# Mutating an antibody against a thioredoxin-like protein

The target is a thioredoxin-like protein from Hyloidea: MAIEHIQDKASMERCIQEAGGKLVVISFISPTCRYCRMLMTYLENLNQEMRGVIFRKVDINASPDLMDEYNIHSVPYTYLVKNGQLQNQVKGADEESLINRIMELKD

The starting antibody Fv, numbered sequentially along each chain: VH: EVKLEESGGGLVQPGGSMKLSCAASGFDFDGAGMDWVRQSPEKGLEWVAEIPDKNYGYATNYAESVKGRFTISRDDSRSVVYLQMNNLKPEDTGIYYCTGWDSFYWGQGTTLTVSS VL: DIVLTQSPASLAVSLGQRATISCRASESVIDRDIDVLNWFQQKAGQPPKFLIYAASKLASGVPARFSGSGSGTDFSLIIHPVEEDDTAVYFCQQSLKVPYTFGGGTKLEIK

A model of the two together, with the target as the first chain:
Amino acid sequence: MAIEHIQDKASMERCIQEAGGKLVVISFISPTCRYCRMLMTYLENLNQEMRGVIFRKVDINASPDLMDEYNIHSVPYTYLVKNGQLQNQVKGADEESLINRIMELKD
Amino acid sequence: EVKLEESGGGLVQPGGSMKLSCAASGFDFDGAGMDWVRQSPEKGLEWVAEIPDKNYGYATNYAESVKGRFTISRDDSRSVVYLQMNNLKPEDTGIYYCTGWDSFYWGQGTTLTVSS
Amino acid sequence: DIVLTQSPASLAVSLGQRATISCRASESVIDRDIDVLNWFQQKAGQPPKFLIYAASKLASGVPARFSGSGSGTDFSLIIHPVEEDDTAVYFCQQSLKVPYTFGGGTKLEIK
């Protein structure tokens, strides 16, 4: 199943609320950006392998209110959320940092 | 509010040089890739050069028509991107736009005229 | 280089009618499942404005009467219903690979 797109604040809140203790990995992207496309390819593979982790994406061009709320000033940018709390964040297409943080947080 | 303000255009003879500047404000310049795009009646819109932010290295890219003659650079402390243009040709004439964040932001442009 | 060919070069459309602008790429602009093709609107005396990205997705603040379709090599920008404010030149762009390229533009006039 492909990584689902979060379109607005209500959908973001619902995703985080309904995660049931699972780690939520939220990547802010522009879908035509080269580095975003590279990162999303990597995350789609992780999504298929790690069924206990919830992966989501936000297209900042379609959701400027989410960009503002999460104070996004560059893409790609990834937030790691567990039990409604921000646990970590990764700037850029830094796959090594991202997998390390996911493995620390997923249980 | 995001602003991109180009400057440095003007009239120059073939073979001459010119340096364009683009001052940026209102966004995380350090985290944004920057480009130059030019526009002329004869060729329309033409991408010229890109410079990614420092997090993705310094792998600049150029249109073939300007390789070896143009150099894109940036000064993150001043939030400015530059285009050094050497050995200018009449076909380089046009409006030069500074763009940022995957062309989501555009300046108003500065005009370069290369003419005898 | 990926060549983008737009047609028609100019188009005159009555207020309230449909405008259709075509963009054909010399080779596919797909990266995985994303068509890396954008549309820009340029009004007289202004820089281009981001209108549509990924072939069919509207940028924030763009009215729903704009839509994009197509995949691979053949793309369309559709404006329906056309309004007076839509007088502009429209450009497609591929940003899949360097050199990024633009179509030649289509001038839309309201008659």

All structures and effects described here are computed predictions, not experimental measurements.

1. After light-chain Ala59 is changed to Lys, the binder is predicted to hold the target more tightly than the starting antibody does. In CDR-L2, Ala59 has no steady contact and Lys59 only brushes target Asn61, while heavy-chain Trp101 loses contact with target Val75. These contacts do not explain the gain. The mutant becomes the incumbent, the design that later mutations build on.

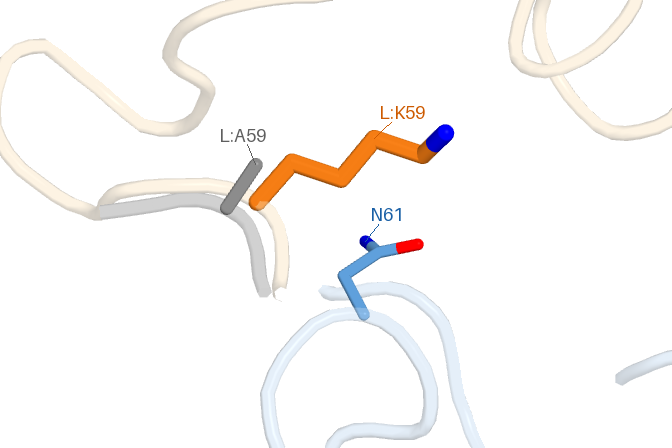
Light-chain Ala59 to Lys beside target Asn61, with the old side chain gray, the new one orange and target residues blue. Each close-up shows one of several predicted models, with close polar atoms joined by dashes; a bond that most other predictions lack is treated as absent in the text.

2. The mutant combining heavy-chain Asn55 to Asp with light-chain Ala54 to Glu is expected to lose much affinity. Asn55 in CDR-H2 hydrogen-bonds to the backbone of target Lys91, and Ala54 in CDR-L2 grazes target Thr32. The mutant cannot be placed reliably on the target. Partly burying new negative charges may be costly, but neither mutation can be blamed alone. Both are dropped.

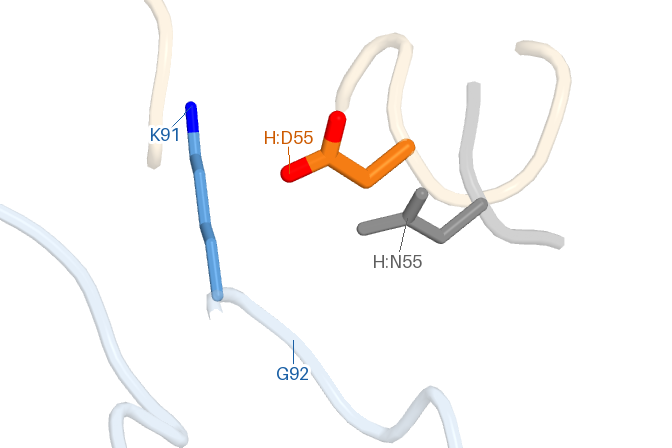
Heavy-chain Asn55 to Asp, with target Lys91 and Gly92.

3. When introduced together, heavy-chain Tyr56 to Gln and light-chain Arg32 to Gly have little effect on predicted binding. In CDR-H2, Gln56 keeps the tyrosine's contact with target Tyr35 but loses its packing and backbone hydrogen bond at target Ala93. In CDR-L1, Gly32 gives up the arginine's hydrogen bond to target Thr41. Why these losses are tolerated is unclear. The incumbent stays.

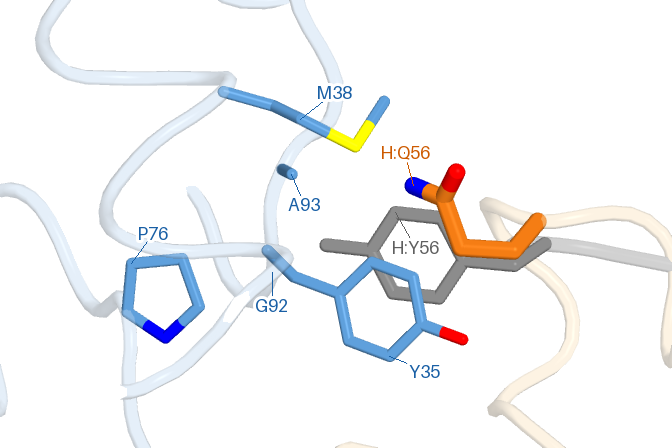
Heavy-chain Tyr56 to Gln, with target Tyr35, Gly92 and Ala93.

4. If light-chain Arg32 to His is engineered in, the target is expected to find the binder a looser partner. The shorter histidine makes only glancing contact with target Thr41, and the hydrogen bond disappears. That may contribute, although mutant 3 loses the same bond at no net cost. Arg32 is retained.

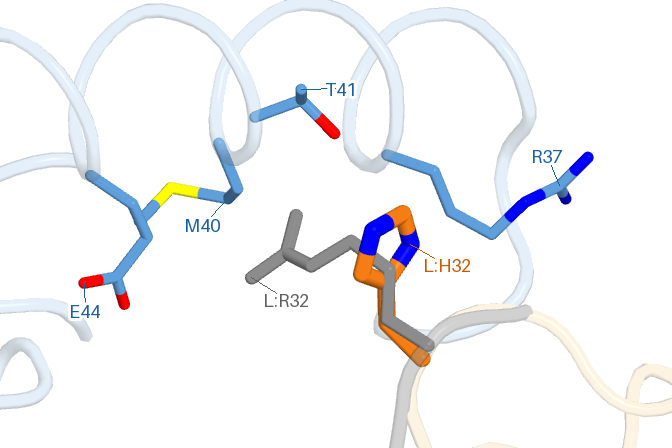
Light-chain Arg32 to His, with target Arg37, Thr41 and Glu44.

5. With light-chain Asp31 to Ala and Arg32 to Lys, the modelled grip is looser than the incumbent's. Alanine cannot keep the aspartate's salt bridge to target Arg37, and lysine merely skims target Thr41 and Glu44. Losing both polar links to this helix probably outweighs a new hydrogen bond from heavy-chain Asp28 to target Ser74. Neither mutation is kept.

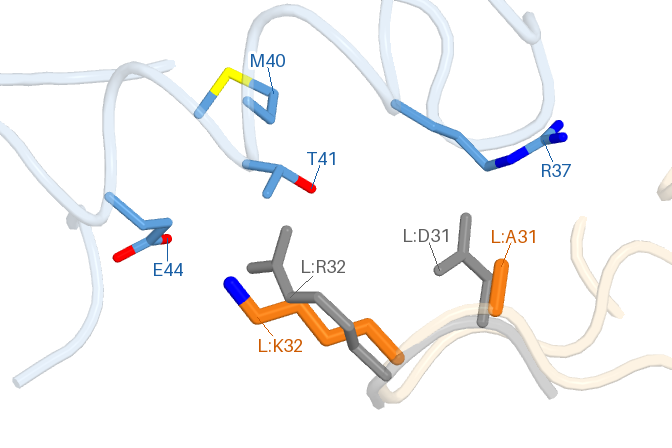
Light-chain Asp31 to Ala and Arg32 to Lys, with target Arg37, Thr41 and Glu44.

6. The heavy-chain Asp28 to Tyr mutant is predicted to lose a great deal of affinity. Asp28 in CDR-H1 forms a salt bridge with target Lys91, lies against target His73 and Ser74, and shares a backbone hydrogen bond with that histidine. With tyrosine, no dependable binding position emerges, plausibly because the bulky, neutral ring removes the charge pair and crowds the site. Asp28 stays.

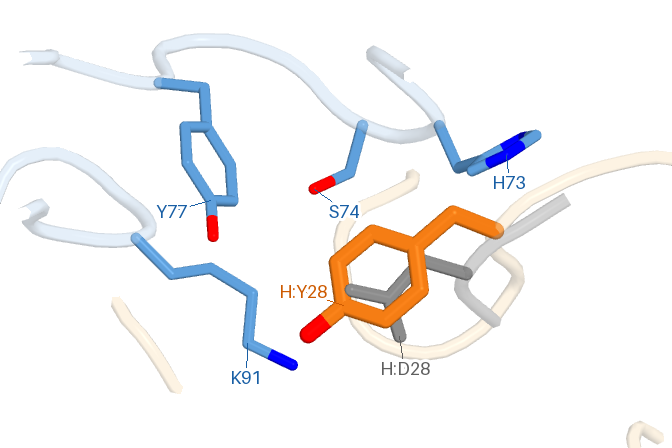
Heavy-chain Asp28 to Tyr, overlaid on the earlier design's pose, with target His73, Ser74 and Lys91.

7. Introduced as a pair, heavy-chain Asp102 to Arg and light-chain Arg32 to Leu severely impair predicted binding. Asp102 in CDR-H3 hydrogen-bonds to target Thr32 and the backbone of target Cys33. A long cation may fit poorly there, near target Arg34, and leucine cannot hydrogen-bond to target Thr41. With the mutant's placement uncertain and both changes made at once, the cause stays open. The pair is discarded.

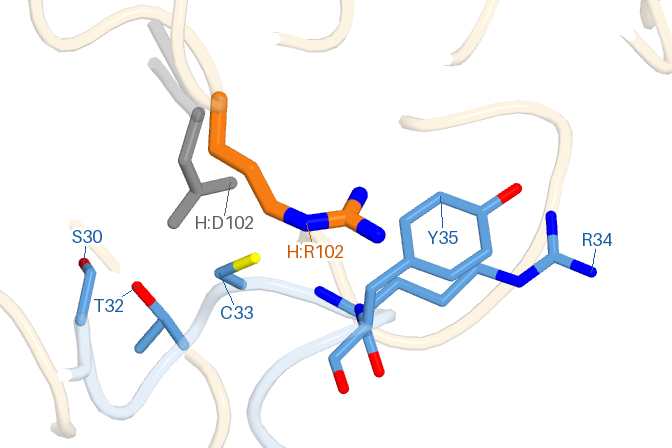
Heavy-chain Asp102 to Arg, overlaid on the earlier design's pose, with target Thr32, Cys33 and Arg34.

8. If heavy-chain Phe104 becomes Asn, the target should, by prediction, find a looser partner. The CDR-H3 ring rests against target Asn61, whereas the small amide only brushes target Ser30 and Asn61. The loss of nonpolar surface is a likely reason. The incumbent stands.

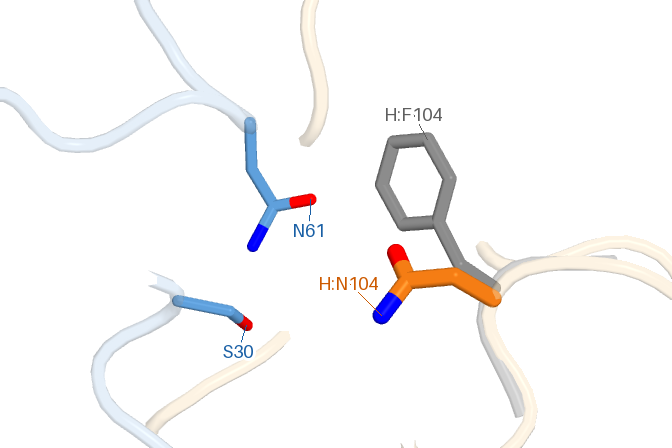
Heavy-chain Phe104 to Asn, with target Ser30 and Asn61.

9. After heavy-chain Asp102 to Glu, the binder is expected to hold on about as tightly as the incumbent. Glutamate still lies against target Cys33 but loses the hydrogen bonds to target Thr32 and Cys33, while heavy-chain Trp101 regains target Val75. The retained charge and recovered packing may compensate. The mutation is not adopted.

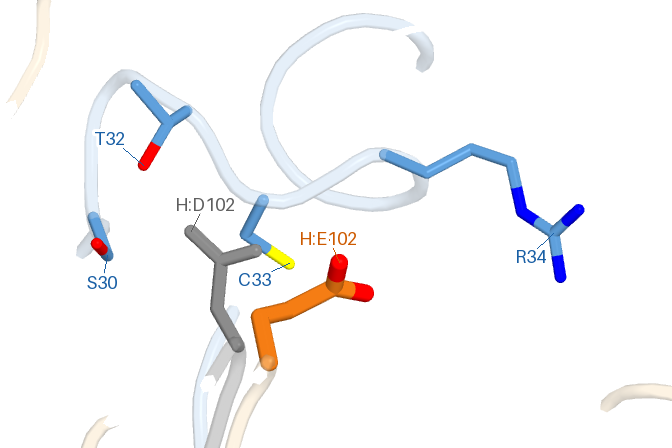
Heavy-chain Asp102 to Glu, with target Thr32, Cys33 and Arg34.

10. The mutant carrying heavy-chain Asn55 to Leu and Phe104 to Ile is predicted to gain substantial affinity. Leu55 trades a hydrogen bond to the target Lys91 backbone for packing along the target loop of Gly92, Ala93 and Asp94. Ile104 stays nonpolar but only grazes target Ser30 and Asn61. Heavy-chain Asp30 loses its salt bridge to target Lys91, and heavy-chain Asp102 its hydrogen bond to target Cys33. The new packing may outweigh these losses, though neither mutation is tested alone. This becomes the incumbent.

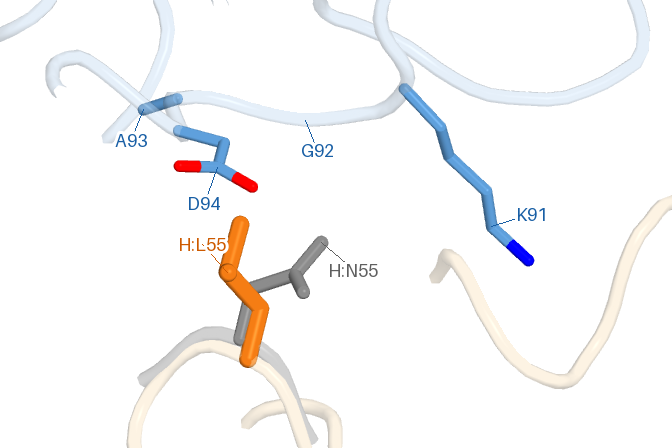
Heavy-chain Asn55 to Leu, with target Lys91, Gly92, Ala93 and Asp94.

11. Introduced into this binder, heavy-chain Tyr56 to Ile greatly impairs computed binding. Isoleucine still meets target Tyr35 but loses the packing and hydrogen bond at target Ala93. Neighboring heavy-chain Leu55 also loses target Ala93 and Asp94, suggesting that the beta-branched side chain unsettles CDR-H2. A restored salt bridge from heavy-chain Asp30 to target Lys91 does not make up for it. Tyr56 remains.

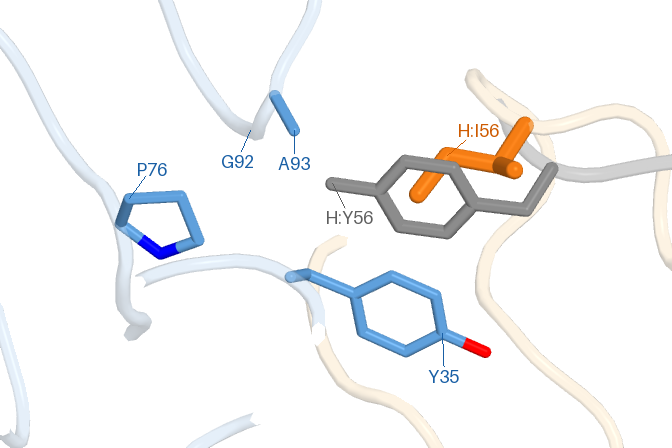
Heavy-chain Tyr56 to Ile, with target Tyr35, Gly92 and Ala93.

12. If heavy-chain Asp30 to Pro and light-chain Ser95 to Asn are engineered in, the target is predicted to find a far looser partner. Pro30 loses a faint contact with target Lys91, and Asn95 in CDR-L3 skims target Thr32 and Arg37 just as serine does. Hydrogen bonds even appear elsewhere, so the contacts do not account for the drop. Proline might strain CDR-H1. Both mutations are left behind.

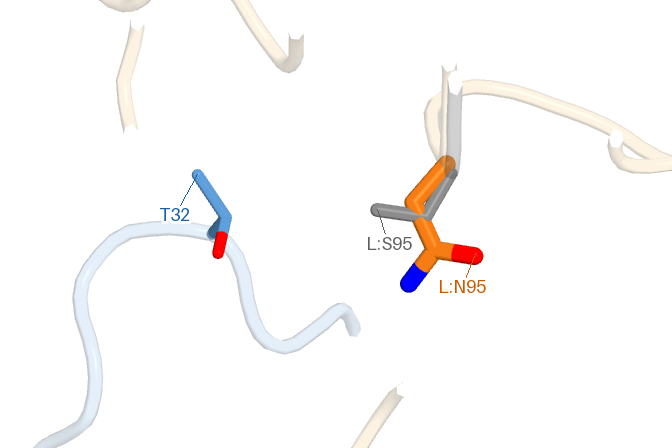
Light-chain Ser95 to Asn, with target Thr32.

13. After heavy-chain Tyr56 to Leu, the modelled hold is looser than the incumbent's. Like isoleucine, leucine keeps target Tyr35 and loses target Ala93. This time heavy-chain Leu55 keeps its contacts, which may explain the smaller penalty. The tyrosine's reach and hydrogen bond seem useful beside Leu55, and it is retained.

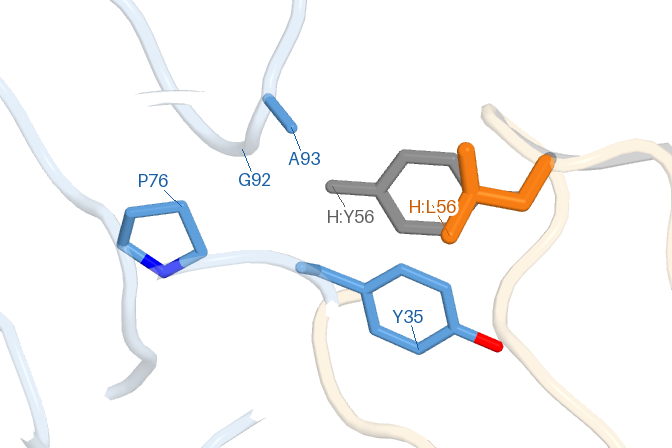
Heavy-chain Tyr56 to Leu, with target Tyr35, Gly92 and Ala93.

14. The heavy-chain Gly31 to Phe mutant is expected to gain affinity. This CDR-H1 glycine has only fleeting contact with target Ser74, Val75 and Lys91. Phenylalanine settles against that lysine, whose long hydrocarbon stem suits an aromatic ring. Filling this space probably outweighs the loss of heavy-chain Asp28's packing against target Ser74. The mutant becomes the incumbent.

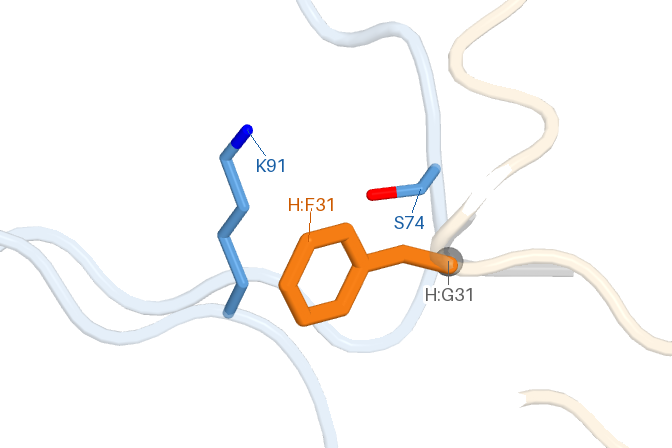
Heavy-chain Gly31 to Phe, with target Ser74 and Lys91.

15. When introduced into the framework, light-chain Tyr53 to Phe sharply impairs predicted binding. The ring still contacts target Pro31, Asp59 and Asn61, but without the hydroxyl it cannot hydrogen-bond to that aspartate. Light-chain Ser60 also loses its packing against target Ala62. Leaving a covered carboxylate without its partner is a likely cause. Tyr53 stays.

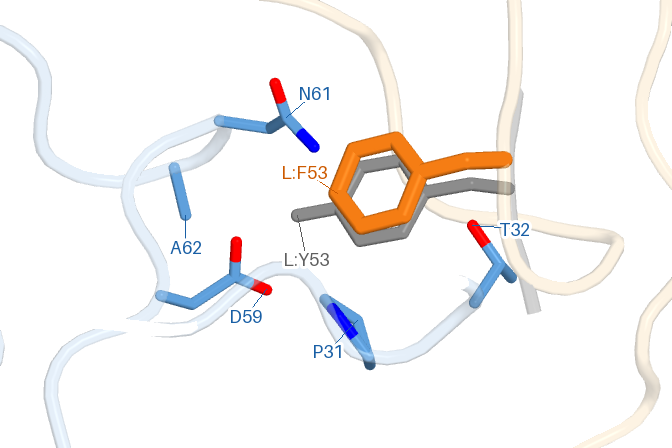
Light-chain Tyr53 to Phe, with target Pro31, Asp59, Asn61 and Ala62.

16. If heavy-chain Gly33 is replaced by Leu, the target is expected to find an essentially unchanged partner. Glycine makes no lasting contact from this CDR-H1 position, while leucine reaches target Tyr35. Heavy-chain Tyr56 already lies against that ring, so further contact may add little. The incumbent is kept.

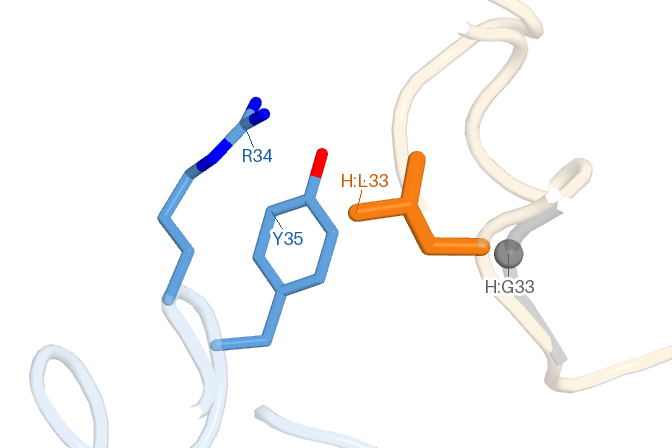
Heavy-chain Gly33 to Leu, with target Arg34 and Tyr35.

17. After heavy-chain Phe31 to Glu and Ile104 to Tyr, the binder is predicted to hold on far more loosely. Glu31 gains a salt bridge to target Lys91 and a hydrogen bond to target Ser74, and Tyr104 hydrogen-bonds to target Ser30 and Asn61. However, heavy-chain Asp28 loses its bridge to target Lys91, heavy-chain Trp101 loses target Val75, and light-chain Ser60 loses its backbone bond to target Asn61. The new polar contacts appear to displace established ones, though the two mutations' shares are unknown. Neither is kept.

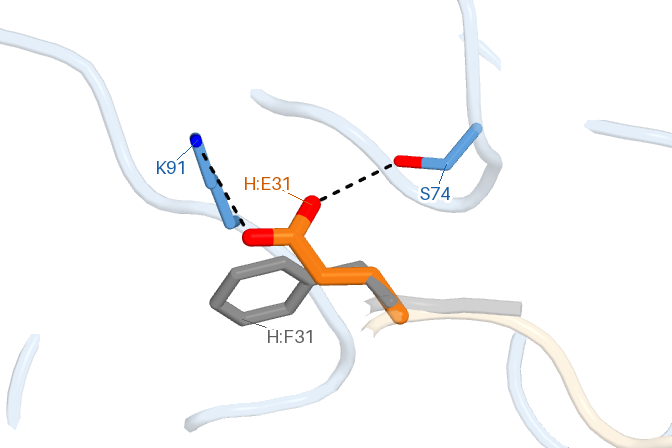
Heavy-chain Phe31 to Glu, with target Ser74 and Lys91.

The best design is mutant 14, with light-chain Lys59 and heavy-chain Phe31, Leu55 and Ile104. It is predicted to bind far better than the starting antibody, through a confidently modelled interface: VH: EVKLEESGGGLVQPGGSMKLSCAASGFDFDFAGMDWVRQSPEKGLEWVAEIPDKLYGYATNYAESVKGRFTISRDDSRSVVYLQMNNLKPEDTGIYYCTGWDSIYWGQGTTLTVSS VL: DIVLTQSPASLAVSLGQRATISCRASESVIDRDIDVLNWFQQKAGQPPKFLIYAASKLKSGVPARFSGSGSGTDFSLIIHPVEEDDTAVYFCQQSLKVPYTFGGGTKLEIK

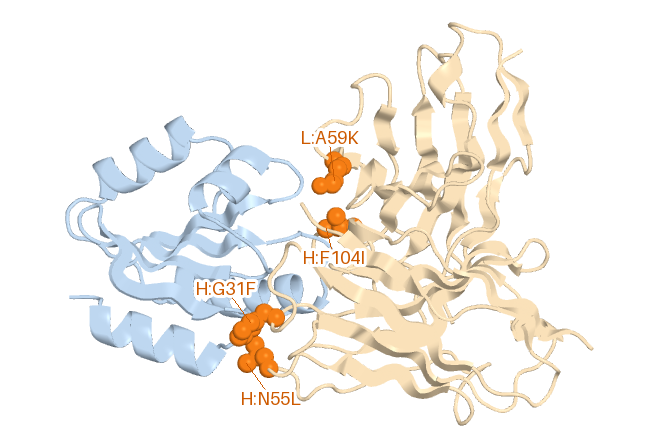
The final complex, with the target pale blue, the binder pale orange and side chains that differ from the start as orange spheres.

Against this target, the predictions favor added nonpolar packing around preserved polar anchors. Target Lys91 suits an acid at heavy-chain 28 and an aromatic ring at heavy-chain 31. The target loop from Gly92 to Asp94 suits leucine at heavy-chain 55, beside a tyrosine at 56 that spans target Tyr35 and Ala93. Target Asp59 calls for the hydroxyl of light-chain Tyr53, and the helix bearing target Arg37 and Thr41 is served by light-chain Asp31 and Arg32. Either acid works at heavy-chain 102, against target Cys33. Nonpolar residues appear preferable at heavy-chain 104, and lysine is favored over alanine at light-chain 59. Heavy-chain Trp101, never mutated, covers target Ile60, Met67 and His73 to Val75.

The predictions argue against removing the partners of target Asp59 and Lys91, putting aliphatic residues at heavy-chain 56, and adding polar contacts at the expense of existing ones. Heavy-chain Asp55, Arg102 and Pro30 also deserve caution, although each was tried only alongside another mutation.